# A Nanobody Interface with Oxaloacetate Decarboxylase

Oxaloacetate decarboxylase converts oxaloacetate to pyruvate and carbon dioxide. The target comes from Bacillota and may represent one domain of the enzyme. Its binding site combines strand residues, including a leucine and a valine, with loops bearing methionines, prolines and glutamates.

Target sequence: MNQYEVEIDGKLYRVTIEEISENERTEPKNNNNNENNAQQQQASPSTEQAQPAPAPSSGSGQNVTAPMPGNIFKVLAQPGQSVKEGETVVVLEAMKMENEIVAPADGTISAVHVKEGQSVEADDVLFEL

Starting binder, a 125-residue nanobody: QVQLVESGGGSVQAGGSLRLSCVASGDIRSINPFGWFRQAPGKEREGVAALLVEDGTTYYADSVKGRFTVSLDNAKNTVYLQMNSLKPEDTALYYCAALVYIYYSSGGRNLQAYWGQGTQVTVSA

Co-folded model of the target and the binder:
């Protein structure tokens, strides 16, 4: 699954784009018994082994970082907690504003690297999925 | 996507004034807010001022409140930092930041920051 950024009415969205290979193919004489015969050479890794070592894809491979320097105002999730895309995990105070840092995808929090009251720099890891 | 170019830095005596400019280009319609940060030698980068594009609300660090003013010229996509009554402790590399919300299909959003190269401000005692 590839992620892209698109702008709609001045808002940037992070979207996942999946190719559709069976869309309205008009192959009247073809014996299409092999739907897996699509030219998709990159099979999605649908089989994954649970690995206690940090496995980027099972942890989503996402370290969620601070976008800017600031102080951690709240930590709303803990390791082992399931979260959904868009759920607030950390609130960062920067420039007198509270900035919610949300989970970028559904998943389970594997680590939280910050505590309430902690100062962070841009790009410091806040939590992992 | 977003490019930022700062200018207006320089050397000035304590008590003097400087005005920094930051011109934004690229995918600028989604910027909100603009921010000014600074990094003094040997210190971590700190927020100085911010401006919300949607309503013009401004925020300032306590150390600069009353002395610095942030403003925006939407027609030129330029954010300014007017710095008055400068002190030697204001000596730093000043960065413009453009902050952009990235929205997810769920409706949630995260900030992503774009940074300029910085412009040096030096204040002599």
């Amino acid at each position: 699954m590839n992620q892209y950024e698109v702008e709609i009415d001045g808002k940037l969205y992070r979207v996942t784009i999946e190719e559709i290979s069976e869309n309205e193919r008009t192959e009247p004489k073809n014996n299409n018994n092999n739907e897996n015969n699509a030219q998709q050479q990159q099979a999605s890794p649908s089989t994954e082994q649970a690995q206690p070592a940090p496995a980027p894809s099972s942890g989503s491979g996402q370290n969620v970082t601070a976008p800017m320097p600031g102080n951690i105002f709240k930590v709303l999730a803990q390791p082992g907690q399931s979260v959904k895309e868009g759920e607030t995990v950390v609130v960062l105070e920067a420039m007198k504003m509270e900035n919610e840092i949300v989970a970028p995808a559904d998943g389970t929090i594997s680590a939280v690297h910050v505590k309430e009251g902690q100062s962070v720099e841009a790009d410091d890891v806040l939590f992992e999925l | 996507q977003v490019q930022l170019v700062e200018s207006g830095g320089g050397s000035v005596q304590a008590g003097g004034s400087l005005r920094l400019s930051c011109v934004a280009s690229g995918d600028i319609r989604s910027i909100n807010p603009f921010g000014w940060f600074r990094q003094a030698p040997g210190k971590e980068r700190e927020g100085v001022a911010a401006l919300l594009v949607e309503d013009g609300t401004t925020y300032y660090a306590d150390s600069v409140k009353g002395r610095f003013t942030v403003s925006l010229d939407n027609a030129k996509n330029t954010v300014y930092l007017q710095m008055n009554s400068l002190k030697p402790e204001d000596t730093a590399l000043y960065y413009c930041a453009a902050l952009v919300y990235i929205y997810y299909s769920s409706g949630g959003r995260n900030l992503q920051a774009y940074w300029g190269q910085g412009t040096q401000v030096t204040v002599s005692a």

Numbering is sequential along each chain and follows no antibody scheme. The structures are computed, and every reported difference in binding is a prediction rather than a measurement.

Initially, the binder's third recognition loop, CDR3, reaches the target's Leu12, Glu85 and Val102. Its framework covers target Met68 and Pro69, while CDR2 meets Met95 and Met97. Each step alters the working design, the best binder so far, and is compared with it.

## The binder's CDR3 and CDR1

Step 1. With Y101D+Y103R+Y104F+S106G, the binder is predicted to rank far below the working design. No reliable pose emerges. Originally, binder Tyr101 grazes target Leu12, Tyr103 lies against Lys11 and Tyr13, Tyr104 covers Glu85, Val102 and Pro104, and Ser106 hydrogen-bonds to Glu85. Disturbing so many supports may unseat the loop, but no single change can be blamed.

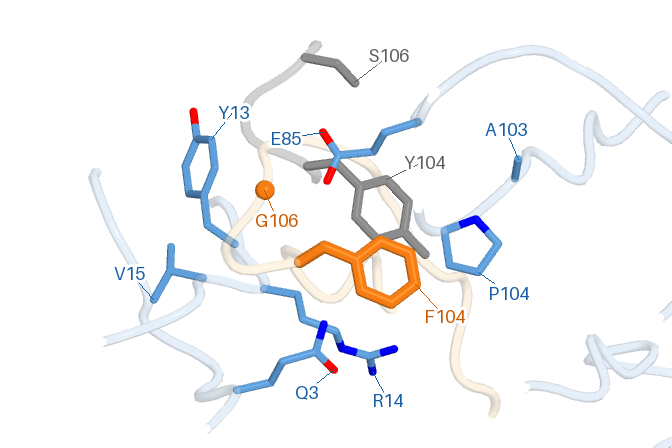
Y104F+S106G laid onto the earlier pose near target Glu85 and Pro104, with old side chains gray, new ones orange and target residues blue. In every panel, a dashed line is a polar contact in that particular model; the text goes by what most predictions agree on, which may be fewer bonds.

Step 2. For F34Y, the prediction is essentially no change in affinity. Neither ring at this CDR1 position makes steady contact with the target, so the added hydroxyl has no evident partner there. The starting sequence remains the working design.

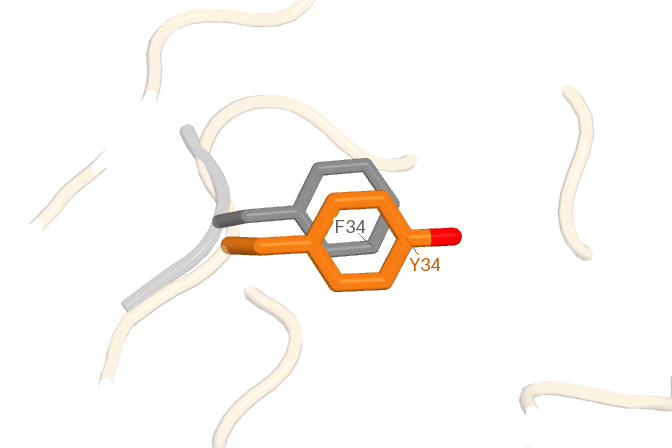
F34Y, with no target residue close enough to draw.

## Around the target's Met68 and Pro67

Step 3. Carrying T57K+L99F+V100R, the binder forms a stronger predicted interaction and becomes the working design. Binder Phe99 rests on target Met68, as leucine did, and Arg100 succeeds valine against Leu12. Position 57 has no steady contact either way. Aromatic rings pair well with methionine, and arginine's hydrocarbon stem can cover leucine, although neither effect is isolated. The gain comes despite binder Ser105 and Ser106 losing some contacts with target Glu85.

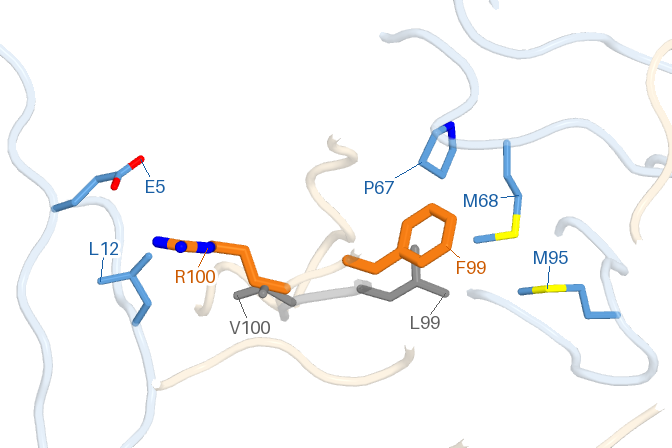
L99F+V100R near target Glu5, Leu12, Met68 and Met95.

Step 4. With F99I+G107Y+A113V, the binder is predicted to bind much less avidly. Its Ile99 still meets target Met68, and Val113 adds Met68 to alanine's contact with Pro67. However, Tyr107 loses glycine's light touch on Glu85 and Gly86, and binder Ser106 loses a hydrogen bond to Glu85. Replacing a flexible glycine may distort the loop.

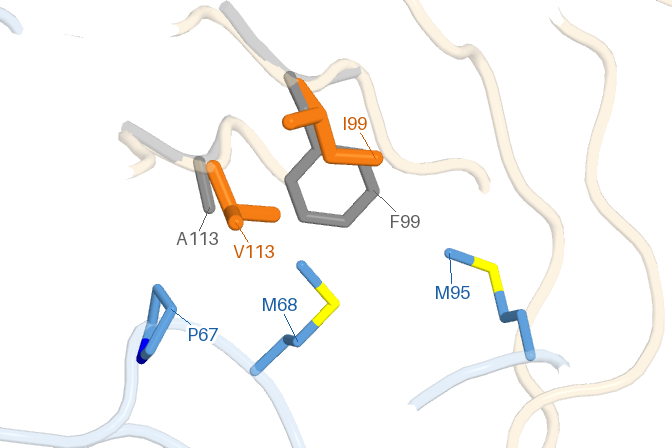
F99I+A113V near target Pro67, Met68 and Met95, with the old binder laid onto the new pose.

Step 5. G107S+R109M+L111Q+A113I is expected to place the binder far below the working design, and its pose is uncertain. Beforehand, binder Gly107 and Arg109 only brush the target, whereas Leu111 sits against Pro67 and Asn99, and Ala113 against Pro67. Polar glutamine and bulky isoleucine may fit poorly around that proline.

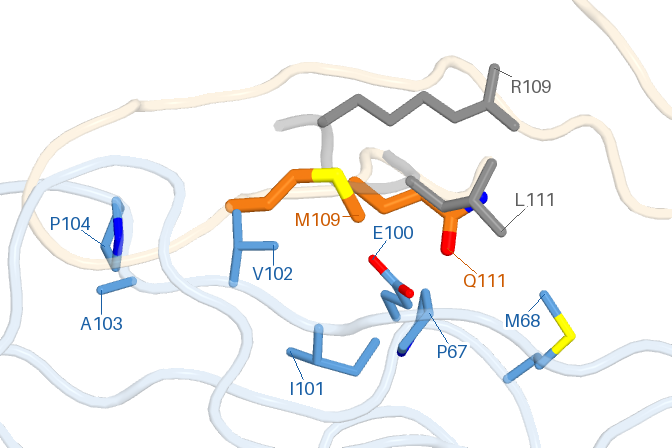
L111Q+R109M laid onto the earlier pose near target Pro67, Glu100 and Val102.

## The target's Leu12 strand and Glu85 loop

Step 6. For G35K+I102M+G107P, the predicted outcome is a large loss of affinity. In the working design, binder Gly35 grazes target Met95, Ile102 contacts Leu12 and Arg14, and Gly107 lies beside Glu85. The variant cannot be placed with confidence. Lysine may crowd the methionine, and proline may restrict a bend in CDR3.

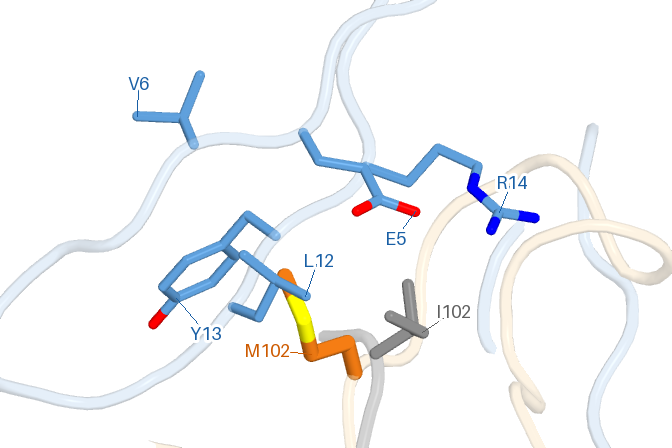
I102M laid onto the earlier pose near target Leu12, Tyr13 and Arg14.

Step 7. Carrying Y59V+Y104R+L111N, the binder is expected to interact far more weakly. It again lacks a dependable pose. Three packing residues go together: binder Tyr59 from target Lys96 and Met97, Tyr104 from Glu85, Val102 and Pro104, and Leu111 from Pro67 and Asn99. Smaller or more polar replacements probably cover these surfaces less well.

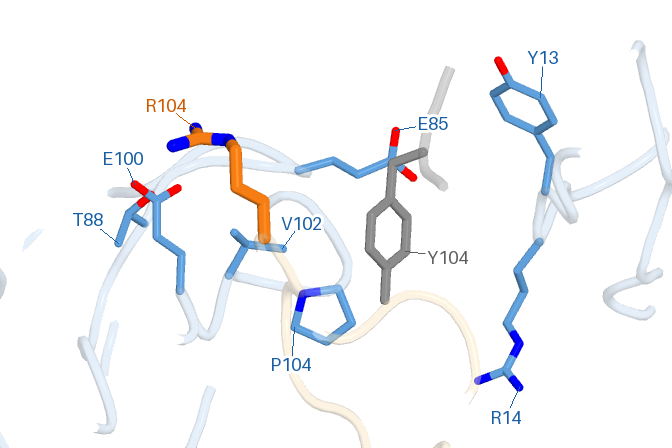
Y104R laid onto the earlier pose near target Glu85, Val102 and Pro104.

Step 8. With R29Q+I102S+Y103F, the binder is predicted to hold the target much less tightly. Neutral Gln29 forfeits the binder's salt bridge to target Glu7, and Ser102 loses isoleucine's contacts with Leu12 and Arg14. Phe103 keeps neither the packing on Lys11 and Tyr13 nor the backbone hydrogen bonds to Leu12 and Arg14. Phenylalanine has the same backbone as tyrosine, so this segment appears to have slipped off the strand.

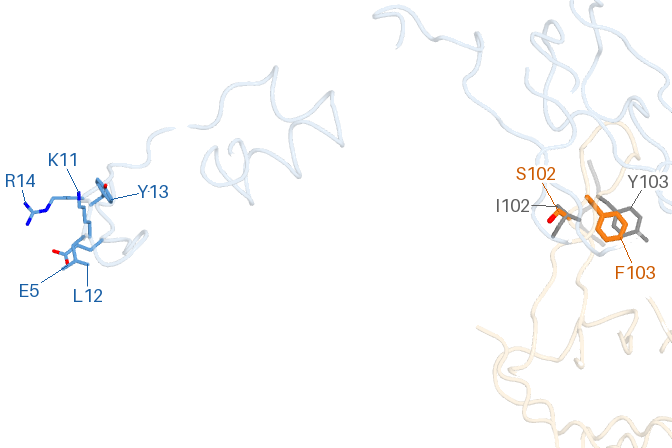
Y103F+I102S near target Lys11, Leu12, Tyr13 and Arg14.

Step 9. With G108Y alone, the modelled binder ranks far below the working design. Glycine only skims target Gly86, while tyrosine reaches Pro104. Elsewhere, binder Ser106 loses its hydrogen bond to the Glu85 backbone, Leu111 leaves target Asn99, and Trp115 leaves Met68. These scattered losses suggest that a side chain here displaces the loop, outweighing the new contact.

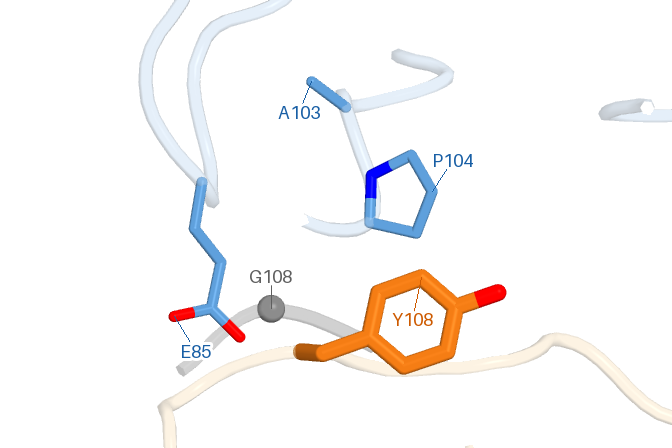
G108Y near target Glu85, Ala103 and Pro104, with the old binder laid onto the new pose.

Step 10. R29Y+Y103K+Y104F brings a predicted loss of affinity. The binder again gives up its salt bridge to target Glu7, and Lys103 retains none of tyrosine's strand contacts. Phe104 still covers Glu85, Val102 and Pro104, so that packing does not need the hydroxyl. The pose shifts: binder Ser105 and Ser106 regain hydrogen bonds to Glu85, while Leu111 parts from Asn99.

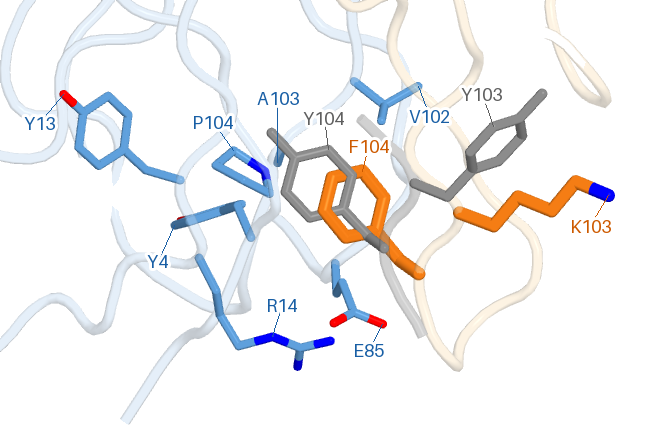
Y104F+Y103K near target Tyr13, Glu85, Val102 and Pro104.

Step 11. Carrying A50G+G108S+N110Q, the binder forms a much weaker modelled interaction. Its Gly50 retains little of alanine's contact with target Met95. Ser108 bonds to the Gly86 backbone, and Gln110 preserves asparagine's bond to the Val102 backbone while also touching Ile101. Binder Arg100 gains a salt bridge to Glu5, but Tyr104 moves from Pro104 to Gly86, and Ser106 loses hydrogen bonds to Glu85. The new polar contacts apparently fail to repay those lost.

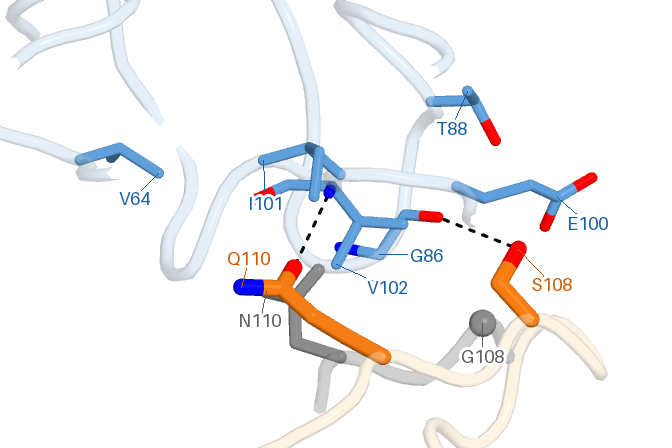
N110Q+G108S near target Gly86, Ile101 and Val102.

Step 12. With S30L+A50S+R100A+G108T, the binder is expected to bind less avidly. Its Leu30 newly reaches target Glu7 and Leu12, Ser50 stays on Met95, and Thr108 settles against Gly86. Binder Tyr59, Ser105 and Gln112 also gain contacts. Against this, Ala100 loses Leu12, and Ser106 loses its bond to the Glu85 backbone, as it does with every replacement of Gly108.

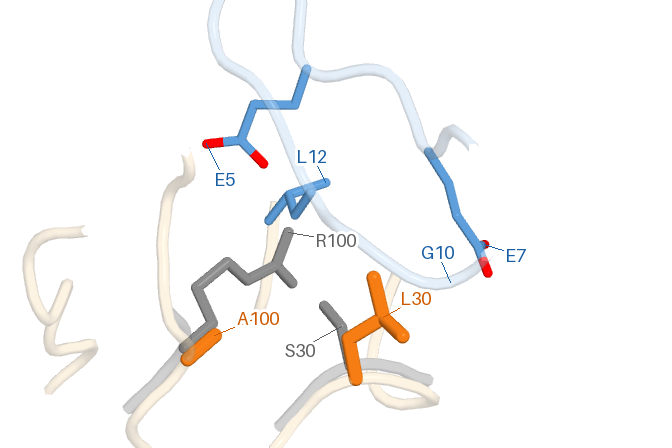
S30L+R100A near target Glu5, Glu7 and Leu12.

## The binder's CDR1 and the target's Val102 and Met97

Step 13. With F34Y, now alongside the step 3 changes, the binder is predicted to rank above the working design, and the change is kept. Position 34 still makes no steady target contact, so the contacts do not explain the gain. Its contrast with step 2 may reflect the altered sequence background or variation between predictions.

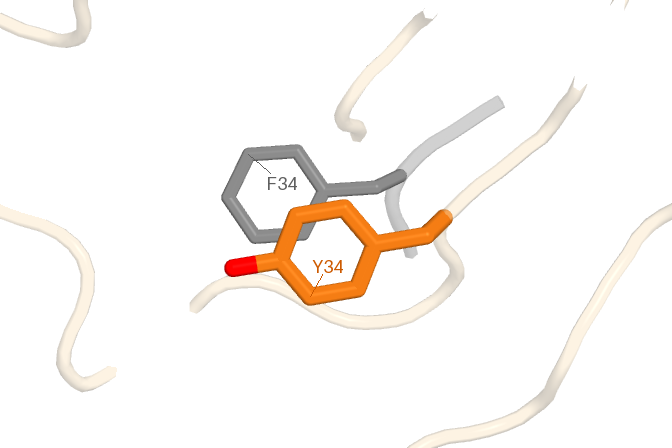
F34Y, with no target residue within drawing range.

Step 14. For Y103Q+Y104S+N110D+L111F, the prediction is a large drop in affinity. No trustworthy pose is found. The binder loses the rings that cover target Tyr13 and Pro104, and its residue against Pro67 grows bulkier. Asp110 also lacks the amide donor with which asparagine can bond to the Val102 backbone. Any of these could contribute.

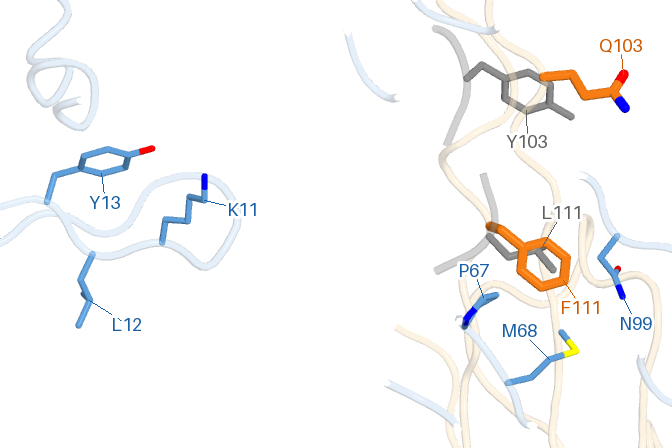
L111F+Y103Q near target Lys11, Tyr13, Pro67 and Asn99.

Step 15. Carrying N110L alone, the binder makes a far weaker predicted interaction. Leucine still touches target Val102 but cannot hydrogen-bond to its backbone. Binder Tyr104 also loses Val102, and a new salt bridge from binder Arg109 to target Glu100 does not compensate. Asparagine's amide seems to position the loop in a way that a similarly sized nonpolar group cannot.

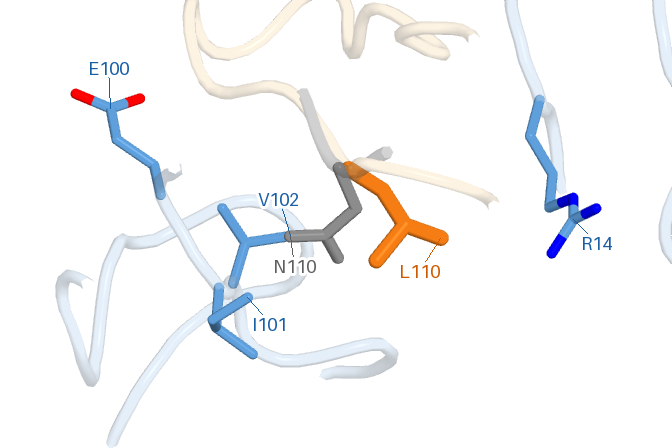
N110L near target Glu100, Ile101 and Val102.

Step 16. With P33I+L52K+Q112Y+A113G, the binder is predicted to bind more avidly, and it becomes the working design. Its Ile33 and Lys52 both pack against target Met97, which proline and leucine only grazed. Tyr112 and Gly113 shed faint contacts with target Glu5, Arg14 and Pro67, while binder Ser105 gains hydrogen bonds to Glu85. Better enclosure of the methionine is a plausible reason, though the four changes are not separated.

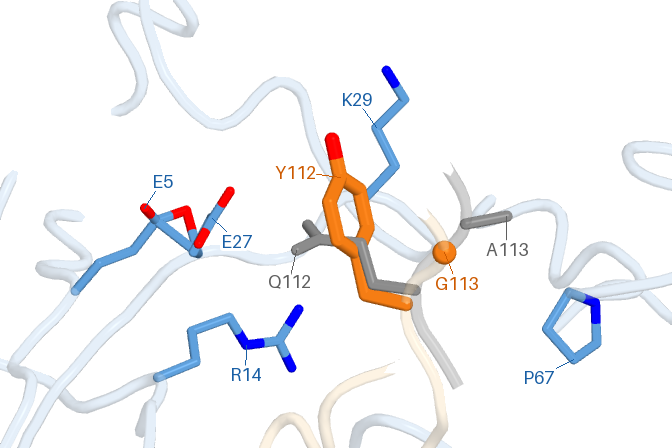
Q112Y+A113G near target Glu5, Arg14 and Pro67.

## What the target asks of a binder

The best design carries P33I+F34Y+L52K+T57K+L99F+V100R+Q112Y+A113G. Its interface is modelled with confidence, and it is predicted to bind far better than the start.

Final sequence: QVQLVESGGGSVQAGGSLRLSCVASGDIRSINIYGWFRQAPGKEREGVAALKVEDGKTYYADSVKGRFTVSLDNAKNTVYLQMNSLKPEDTALYYCAAFRYIYYSSGGRNLYGYWGQGTQVTVSA

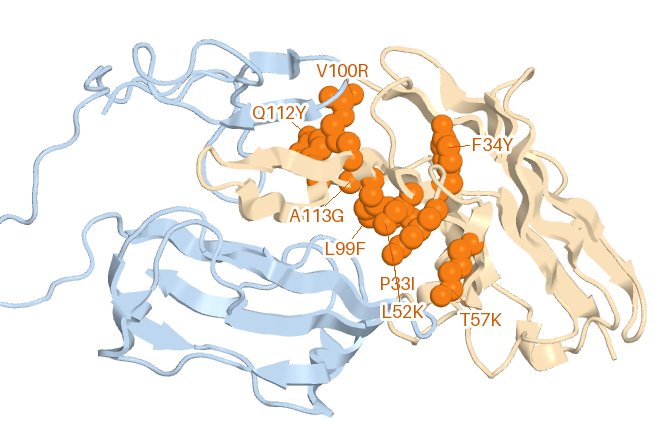
The final complex, with the target pale blue, the binder pale orange and side chains that differ from the start as orange spheres.

The predictions favor nonpolar cover for the target's methionines. Binder Phe37, Phe99 and Trp115 surround Met68, while Ala50 and Tyr59 meet Met95 and Met97, joined at Met97 by Ile33 and Lys52. Complementary charges complete this face, pairing binder Arg45 with target Glu121 and binder Asp62 with Lys96.

In CDR3, they favor tyrosine at 103 along the target's Leu12 strand, a side chain at 100 that reaches Leu12, an aromatic ring at 104 over Val102 and Pro104, and leucine at 111 against Pro67. Serines at 105 and 106 supply hydrogen bonds to Glu85. Much of this evidence comes from combined changes or from positions left untouched.

The clearest preferences, each tested singly, are for binder Asn110, which bonds to the target's Val102 backbone, and for Gly108. Gly107 also appears worth keeping, though it is only ever replaced in combination. The predictions argue against adding bulk to this bend, removing the binder's tyrosine from the Leu12 strand, or trading an established hydrogen bond for nonpolar contact.